# Antibody Fv design against a bacterial stress-response A/B barrel protein

The target is a bacterial protein containing a stress-response A/B barrel domain, and the binder is an antibody Fv.

Target sequence: MIRHIVMVKLPQEIRAEAVEAIEAGMAPLPGKLSEIKYMDVGANISSSPKAHDLAIVLDFEDEAGLGVFAADPDHKEVVSYIRSRAESISIVDYVL

Starting Fv: VH: EVQLEQSGAELMKPGASVKISCKATGYTFTGLPIEWIKQRPGHSLEWIGEIFFRSGVAYYNEKVKGKVTFTADASSNTAYMQLSSLTSEDSAVYYCAREPLYYAYWGQGTTLTVSS VL: DIELTQSPATLSVTPGDSVSLSCRASQSIDDFIHWYQQKSHESPRLLIKYNNSLESGIPSRFSGSGSGTDFTLSINSVETEDFGVYFCQQELELPYTFGGGTKLDIK

Structure prediction before any mutation:
């Protein structure tokens, strides 16, 4: 089992709208992609200056499942949205 | 069903200002901005920028700095683009479109003609 | 800004021919490229998203290929309704940019 974690930091002025758009874009993916064994998308509640604004957590059985997710065009739309507007994107993958 | 309906064609004189509207129907806002795209006759498409409805935040292509101002009215689901100090270079079809998650949704275009 | 260069500018073909339209990016855009068709007096119509994903309702004779900086739109057995202008667009970073277009004409 592989856990894929993404943390996103967004410009303050678009934060609420961008978090909503990212959540909406991610929401249908588990119903489309059986490779996603778990998904959670969470908005930050911390006031820390080190905090990111949103985290995306996904579980896949193996690297092949992660690859199917990475190649999915509906997922890529969310990636493009994030890459074009985010101040920072941090990613970690690890074995459960 | 999502539709983007733009205001009608405009015939303007040099030096004037014009305001073009784009009304979104058939959906609620999802935090996605409205994109604006320019196409001069015989030319390619040019991204002008985008506006977020609730915050009113706008991002502009540097090429249109000082020419274009975006506004939005979330209560009417309508985005606006104002062009100032019109010249013949502003004669084009202007499209509104939905941000990348839904780039399949384009307005019908608004033709602007700037002529003496 | 990421520049997209399309070639050829014009391509004249007979219905039934197969064609390839080129789009080259000034830097890698991975597969964040879209292809549009535009007919006279119409809004652009999305054909292919993210290099090789066919949009719903688009005929399977359209396909996309390539990676990084070099991309191709292929039309297998051109039909009369396929004549028009084709644009590529990058969606990797702002400002989004479009290629200059390839006009597909009837011979």
């Amino acid at each position: 089992m592989i856990r894929h974690i993404v943390m996103v930091k967004l410009p303050q002025e678009i934060r609420a709208e961008a978090v909503e758009a990212i959540e909406a874009g991610m929401a249908p993916l588990p119903g489309k992609l059986s490779e996603i064994k778990y998904m959670d998308v969470g908005a930050n509640i911390s006031s820390s200056p080190k905090a990111h604004d949103l985290a995306i957590v996904l579980d896949f059985e193996d690297e092949a499942g992660l690859g199917v997710f990475a190649a999915d065009p509906d997922h890529k739309e969310v990636v493009s949205y994030i890459r074009s507007r985010a101040e920072s994107i941090s990613i970690v993958d690890y074995v459960l | 069903e999502v539709q983007l309906e733009q205001s009608g064609a405009e015939l303007m004189k040099p030096g004037a200002s014009v305001k073009i509207s784009c009304k979104a129907t058939g959906y609620t806002f999802t935090g996605l901005p409205i994109e604006w795209i320019k196409q001069r006759p015989g030319h390619s498409l040019e991204w002008i920028g985008e506006i977020f409805f609730r915050s009113g935040v706008a991002y502009y292509n540097e090429k249109v700095k000082g020419k274009v101002t975006f506004t939005a009215d979330a209560s009417s689901n309508t985005a606006y683009m104002q062009l100032s100090s019109l010249t013949s270079e502003d004669s084009a079809v202007y499209y509104c479109a939905r941000e990348p998650l839904y780039y399949a949704y384009w307005g019908q275009g608004t033709t602007l003609t700037v002529s003496s | 800004d990421i520049e997209l260069t399309q070639s050829p500018a014009t391509l004249s073909v007979t219905p039934g021919d197969s064609v390839s339209l080129s789009c080259r990016a000034s830097q890698s855009i991975d597969d964040f490229i879209h292809w549009y068709q535009q007919k006279s007096h119409e809004s652009p119509r999305l054909l292919i998203k993210y290099n090789n994903s066919l949009e719903s309702g688009i005929p399977s004779r359209f396909s996309g290929s390539g990676s990084g900086t070099d991309f191709t739109l292929s039309i297998n057995s051109v039909e009369t309704e396929d004549f028009g202008v084709y644009f590529c667009q990058q969606e990797l970073e702002l400002p989004y940019t479009f290629g200059g277009g390839t006009k597909l004409d009837i011979k």

The site is largely helical, spanning Pro11 to Gly25 and Ala71 to Arg85. Binder residues carry the prefix H: (heavy chain) or L: (light chain), while target residues have none. Numbering is sequential along each chain and follows no antibody scheme.

In the starting complex, CDR-H2 lies against Glu13, Ile14, Glu17 and Glu20, acidic heavy-chain residues surround Arg85, and the light chain covers Pro73 to Ser84. All structures and binding changes described here are computational predictions, not observations. Each design is built on the running best and compared with it.

## 1. H:T30S/L:L94F/L:Y96D

This combination ranks level with the starting Fv and is not kept. In CDR-L3, L:Asp96 gives up the tyrosine's hydrogen bonds to Ser84 and Arg85, while the larger L:Phe94 packs against both. The L:Asp30 salt bridge to Arg83 also disappears, and H:Ser30 stays peripheral. The new packing may offset the lost polar contacts.

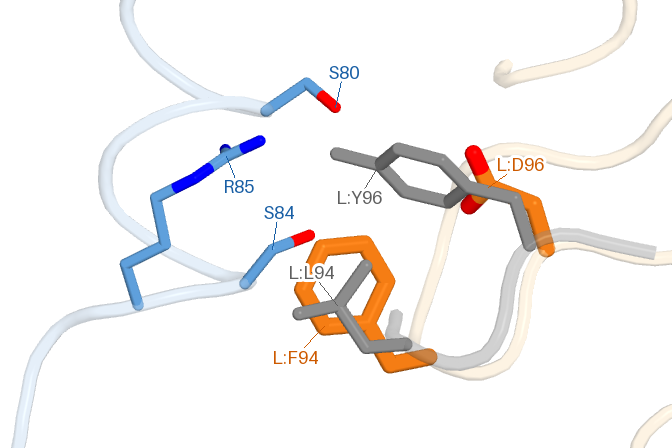
L:Y96D and L:L94F near Ser80, Ser84 and Arg85, with old side chains gray, new ones orange and target residues blue. In every panel, a dashed line is a polar contact in that particular model; only those that persist from model to model count as bonds in the text.

## 2. H:F52L/H:V57T/L:K49N

These substitutions give a far poorer predicted binder. H:Leu52 and H:Thr57 still meet Ile14 but release Glu17 and Glu13, respectively. In the framework, neutral L:Asn49 cannot maintain the salt bridge to Asp74, and H:Glu35 loses its own to Arg85. Thinner packing and lost charge pairs plausibly share the blame.

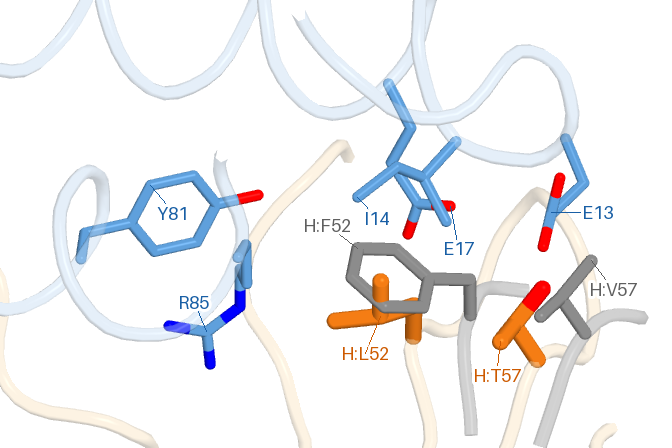
H:F52L and H:V57T near Glu13, Ile14 and Glu17.

## 3. H:F52A/H:Y59N

The calculation strongly disfavors this pair and finds no reliable bound arrangement. Both original CDR-H2 rings rest on Ile14, with H:Phe52 also covering Glu17. Small replacements presumably leave this hydrophobic patch uncovered, although neither is assessed alone.

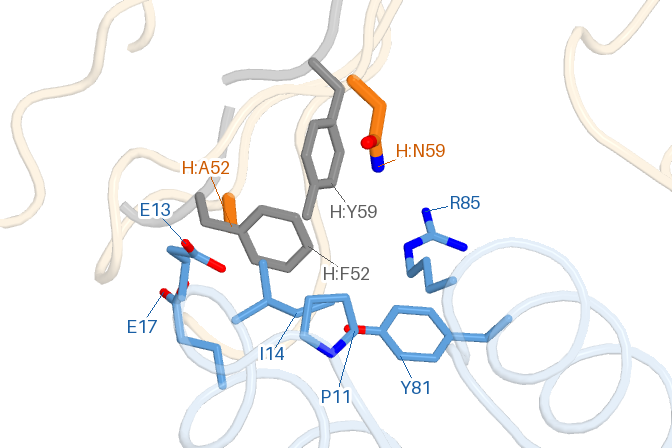
H:F52A and H:Y59N near Ile14 and Glu17.

## 4. L:E91T

Predicted binding is essentially unchanged by L:E91T, which is not retained. Threonine keeps the CDR-L3 backbone hydrogen bond to Ser80 and replaces packing on that serine with side-chain hydrogen bonding. Elsewhere, the H:Phe53 backbone lets go of Glu17. A negative charge appears unnecessary at L:91.

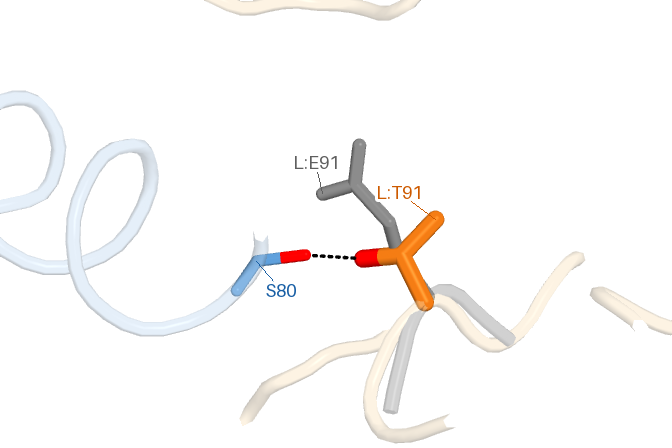
L:E91T beside Ser80.

## 5. H:E99D

H:E99D is expected neither to help nor to hurt. The shorter acid in CDR-H3 still forms a salt bridge with Arg85, so the pairing apparently tolerates either length. The starting Fv remains the running best.

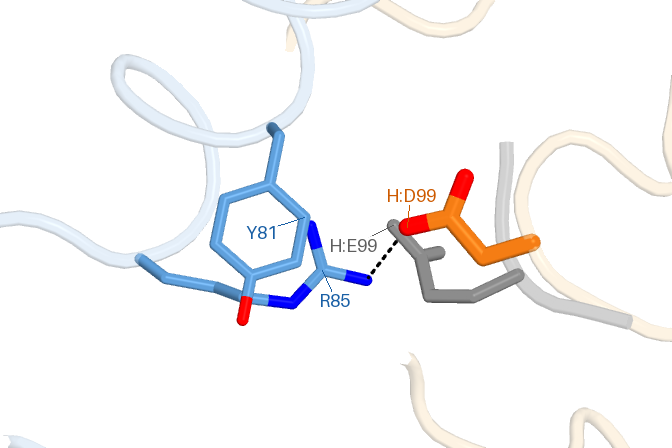
H:E99D beside Tyr81 and Arg85.

## 6. H:F52N/L:D30T

By the model, this design is much less likely to bind, and its position on the target is uncertain. It removes both the ring lying on Ile14 and Glu17 and the CDR-L1 charge that pairs with Arg83. Design 1 loses that salt bridge without a net penalty, which casts more suspicion on the small, polar H:Asn52.

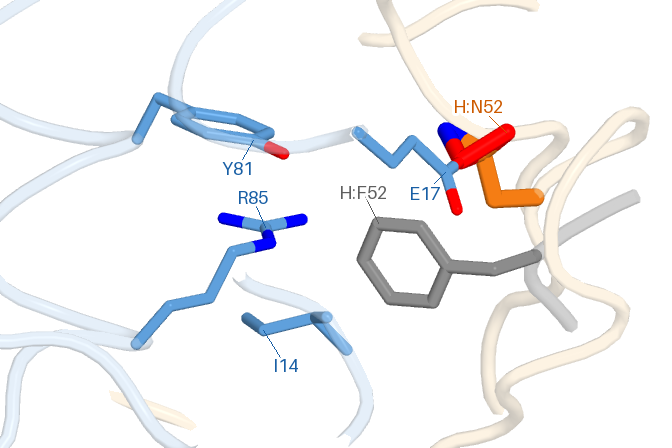
H:F52N near Ile14, Glu17, Tyr81 and Arg85.

## 7. H:T30H/H:F52Y

The pair ranks higher and becomes the running best. H:Tyr52 preserves the packing on Ile14 and Glu17, and its hydroxyl adds hydrogen bonds to Tyr81 and Arg85, bridging both stretches of the site. In CDR-H1, where threonine only grazes Glu17 and Glu20, H:His30 packs on Ala24 and makes a backbone-to-backbone hydrogen bond with Ala21. H:Tyr59 also gains a hydrogen bond to Glu13. Either substitution could contribute.

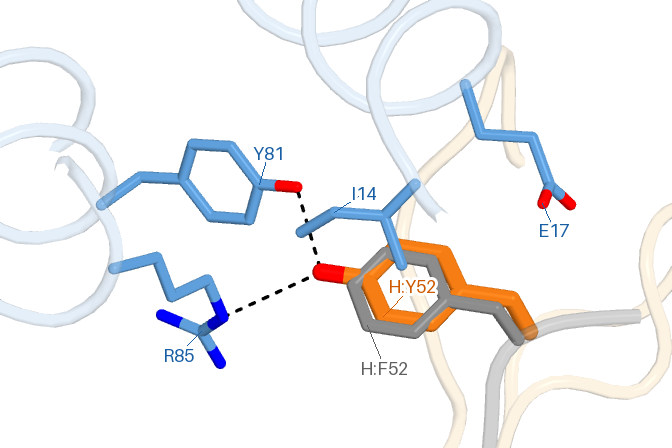
H:F52Y near Ile14, Glu17, Tyr81 and Arg85.

## 8. H:P33I/L:Y50F/L:L94I

Together these are expected to hurt considerably. In CDR-L2, L:Phe50 still covers Pro73, Lys76 and Glu77 but has no hydroxyl to offer Glu77. H:Ile33 packs against Tyr81, while H:Tyr52 loses its hydrogen bond to that residue and H:Leu32 leaves Ala21. L:Ile94 remains marginal. Replacing the rigid proline may disturb neighboring heavy-chain contacts, but the causes cannot be separated.

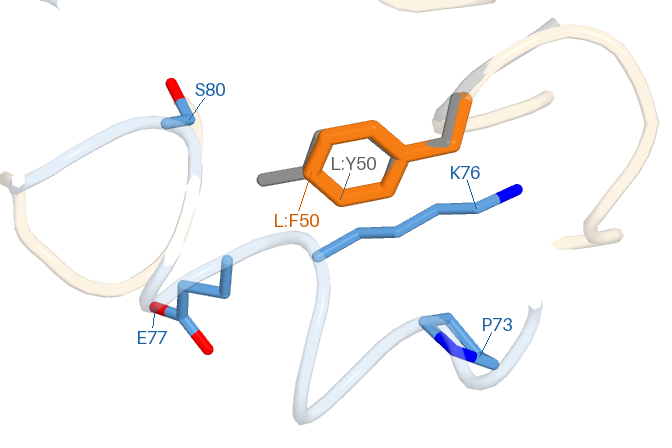
L:Y50F near Pro73, Lys76 and Glu77.

## 9. L:F32L/L:Y50L

The double leucine design ranks lower. L:Phe32 in CDR-L1 lies across Val79, Ser80 and Arg83, whereas leucine only brushes the helix. L:Leu50 maintains the packing on Pro73, Lys76 and Glu77 but cannot hydrogen-bond to the glutamate. Both losses could matter.

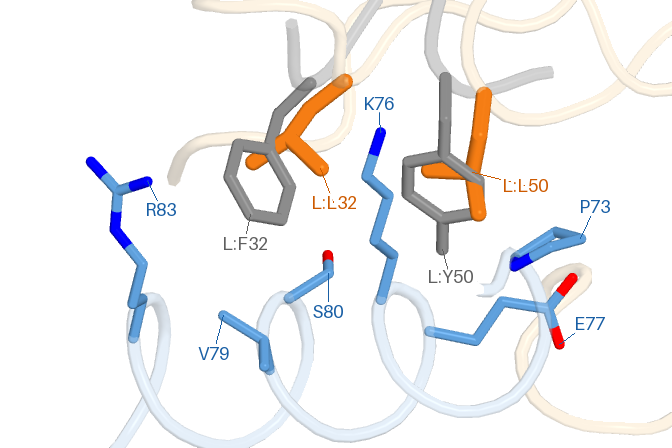
L:Y50L and L:F32L along Pro73, Lys76, Glu77, Val79, Ser80 and Arg83.

## 10. L:Y50H/L:Y96L

The calculation shows no clear preference here, so design 7 stands. L:His50 retains the tyrosine's packing and hydrogen-bonds to both the side chain and backbone of Glu77. L:Leu96 makes no persistent contact, and Arg85 loses its hydrogen bonds from L:96 and H:Tyr52. Closer polar contact with Glu77 may compensate.

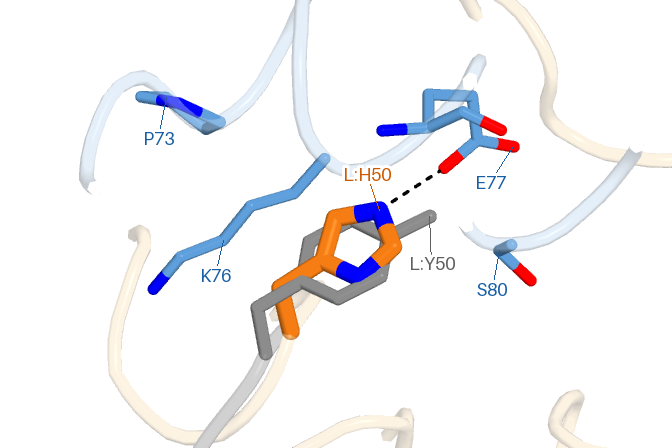
L:Y50H near Pro73, Lys76 and Glu77.

## 11. L:Y50P

L:Y50P yields a better predicted binder and is carried forward. Proline packs on Lys76 and Glu77, giving up Pro73 and the direct hydrogen bond. However, L:His34 now hydrogen-bonds to Glu77, L:Phe32 reaches Lys76, and H:Tyr102 packs on Ala24. The compact residue probably lets its neighbors approach more closely. Glu77 thus keeps a light-chain polar partner, an apparent advantage over phenylalanine or leucine at L:50.

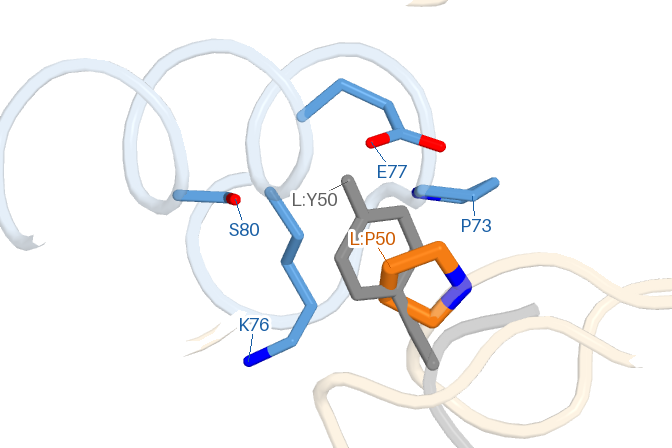
L:Y50P near Pro73, Lys76 and Glu77.

## 12. H:F53D/H:S55R/L:S53R

This set is disfavored relative to design 11. H:Arg55 gains a salt bridge with Glu17 and a hydrogen bond to the Glu13 backbone, yet the backbones of H:53, H:54 and H:55 all stop bonding to Glu17. L:Arg53 meets Pro73 just as serine does. The charge pair seems a poor exchange for a loop that cradles the carboxylate, and H:Asp53 adds an acid near an already acidic surface.

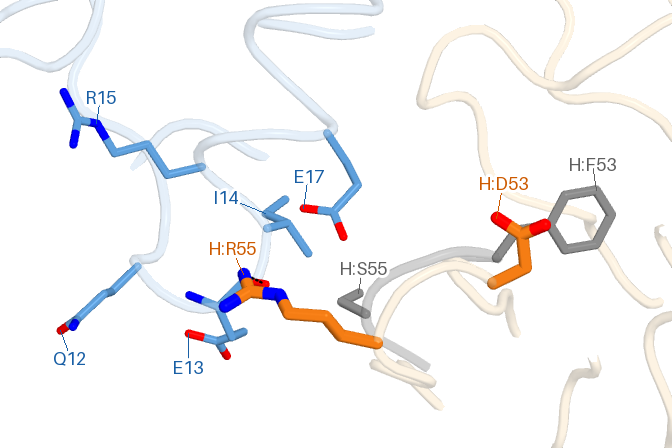
H:S55R and H:F53D near Glu13 and Glu17.

## 13. H:S55T/H:Y59L/L:L94P

The design ranks far lower, with no dependable model of the complex. The replaced residues serve different parts of the site: H:Ser55 bonds to Glu17, H:Tyr59 engages Glu13 and Ile14, and L:Leu94 packs on Arg85. Proline might also distort CDR-L3, but no single cause can be assigned.

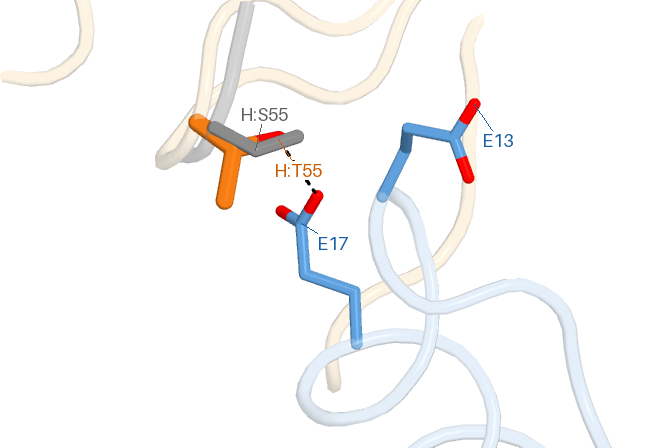
H:S55T near Glu13 and Glu17.

## 14. H:E99R/H:L101T/H:Y102P

This CDR-H3 combination is favored by the calculation and becomes the running best. H:Glu99 pairs with Arg85, whereas H:Arg99 forms a salt bridge with Glu77, hydrogen-bonds to its backbone and to Ser80, and still packs on Tyr81.

The apparent costs are substantial. The new positive charge lies near Arg85, H:Thr101 abandons packing on Ala21, Glu77 and Val78, and H:Pro102 withdraws from Ala24, Gly25 and Pro28. The arginine's polar network is the likeliest source of the gain, perhaps with H:Glu35 and H:Glu50 tempering the repulsion, but it is not tested alone.

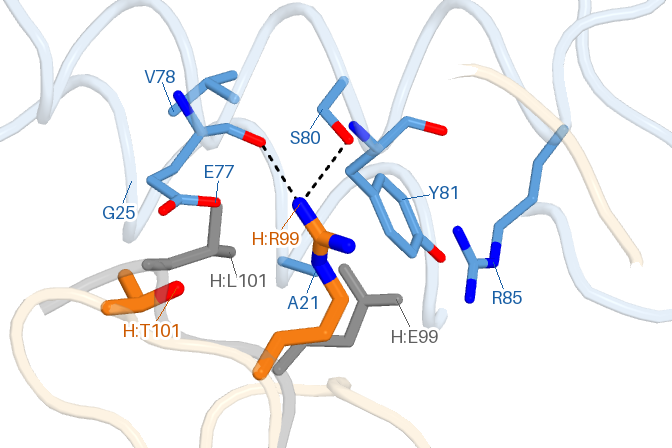
H:E99R and H:L101T near Ala21, Glu77, Val78, Ser80, Tyr81 and Arg85.

## 15. H:Y59I/L:Y96A

By the model, this design is about as likely to bind as design 14, which is retained. Neither replacement keeps a steady contact, so H:59 releases Glu13 and Ile14, and L:96 releases Arg85. Meanwhile L:Glu91 moves from beside Glu77 into a salt bridge with Arg85, which may balance the losses. Neither tyrosine appears indispensable.

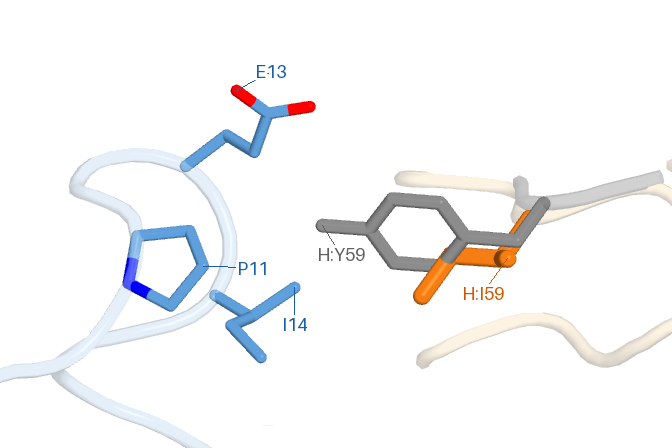
H:Y59I near Pro11, Glu13 and Ile14.

## 16. H:Y52F

This reversion is expected to hurt. Phenylalanine still packs on Ile14 and Glu17, but the hydrogen bonds to Tyr81 and Arg85 vanish, as does L:Leu94 packing on Arg85. Because only a hydroxyl is removed, the comparison isolates its predicted value and suggests that it contributes to the gain in design 7.

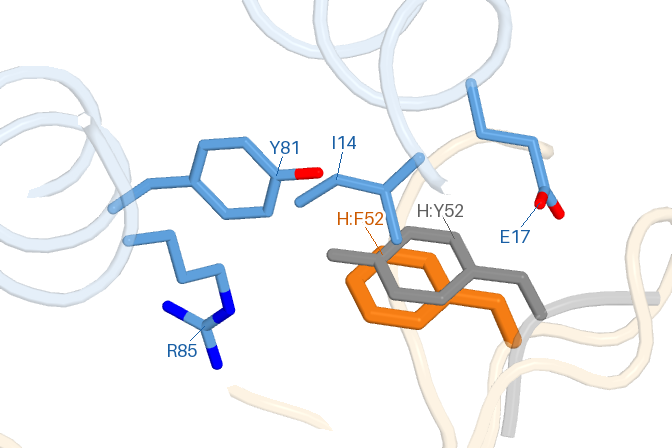
H:Y52F near Ile14, Glu17, Tyr81 and Arg85.

## 17. H:G31T/L:N51S/L:E91M

The ranking is practically unchanged, and the substitutions are set aside. H:Thr31 packs on Glu17, Glu20 and Ala21, which glycine scarcely reaches, but neighboring H:His30 loses Ala21 and Ala24. L:Ser51 drops the hydrogen bond to the Ala71 backbone. L:Met91 removes a like charge near Glu77 and keeps the backbone bond to Ser80. Gains and losses appear to cancel.

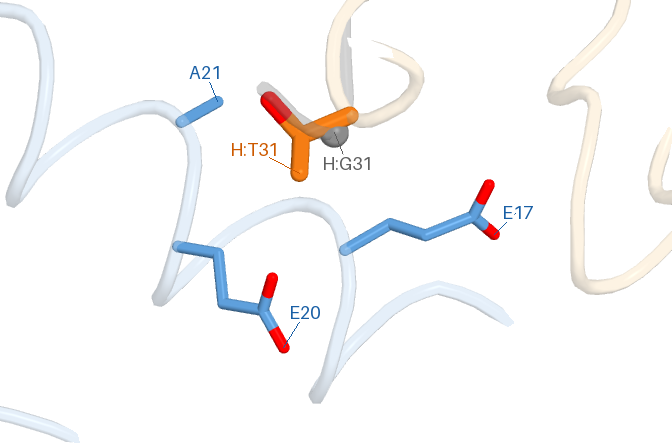
H:G31T near Glu17, Glu20 and Ala21.

## 18. H:S55T/L:S53Y

The pair makes a poorer predicted binder and is not kept. H:Thr55 preserves the backbone and side-chain hydrogen bonds to Glu17, and L:Tyr53 packs on Pro73 as serine does. These unchanged contacts do not explain the decline.

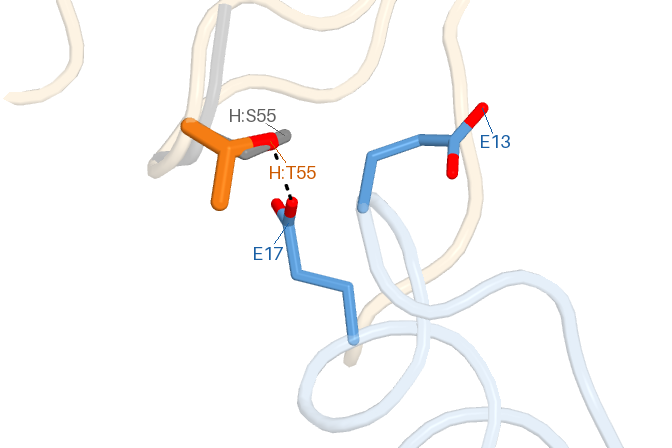
H:S55T near Glu13 and Glu17.

## The final design and what the target wants

Design 14 is the overall best. It carries H:T30H/H:F52Y/H:E99R/H:L101T/H:Y102P/L:Y50P, has a confidently modelled interface, and is a far better predicted binder than the starting Fv.

Final Fv: VH: EVQLEQSGAELMKPGASVKISCKATGYTFHGLPIEWIKQRPGHSLEWIGEIYFRSGVAYYNEKVKGKVTFTADASSNTAYMQLSSLTSEDSAVYYCARRPTPYAYWGQGTTLTVSS VL: DIELTQSPATLSVTPGDSVSLSCRASQSIDDFIHWYQQKSHESPRLLIKPNNSLESGIPSRFSGSGSGTDFTLSINSVETEDFGVYFCQQELELPYTFGGGTKLDIK

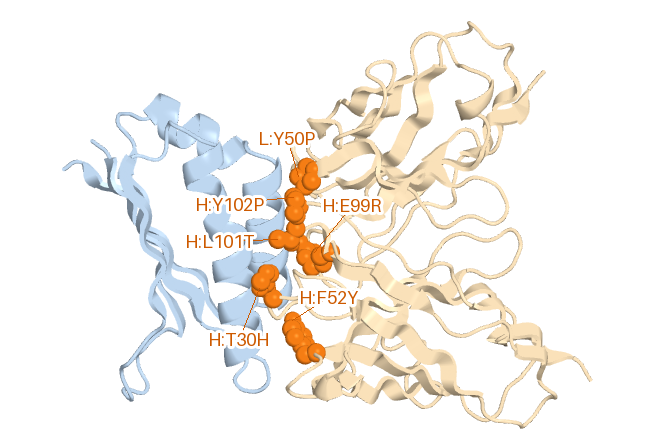
The whole final complex, with the target pale blue, the binder pale orange and side chains that differ from the start as orange spheres.

The predictions favor tyrosine at H:52, with its ring on Ile14 and Glu17 and its hydroxyl reaching Tyr81 and Arg85. They also favor compact proline at L:50, with L:His34 bonding to Glu77. These preferences rest on single substitutions. Arginine at H:99, facing Glu77 and Ser80 and accompanied by H:Thr101 and H:Pro102, is supported only in combination, as is histidine at H:30 against Ala21 and Ala24.

Around these positions, the favored designs keep the H:53 to H:55 backbone wrapped around Glu17, serine at H:55, and an aromatic L:32 over Val79 and Ser80. They also retain complementary charges: H:Glu35 and H:Glu50 for Arg85, H:Arg54 for Glu20, L:Asp30 for Arg83, L:Asp31 for Lys76, and L:Lys49 for Asp74. L:91 and L:96 appear more permissive.

The changes to avoid, according to the predictions, are a nonaromatic residue at H:52, loss of the backbone hold on Glu17, and nonpolar replacements at L:50 that leave Glu77 without a hydrogen-bond partner, although each is seen only alongside other substitutions.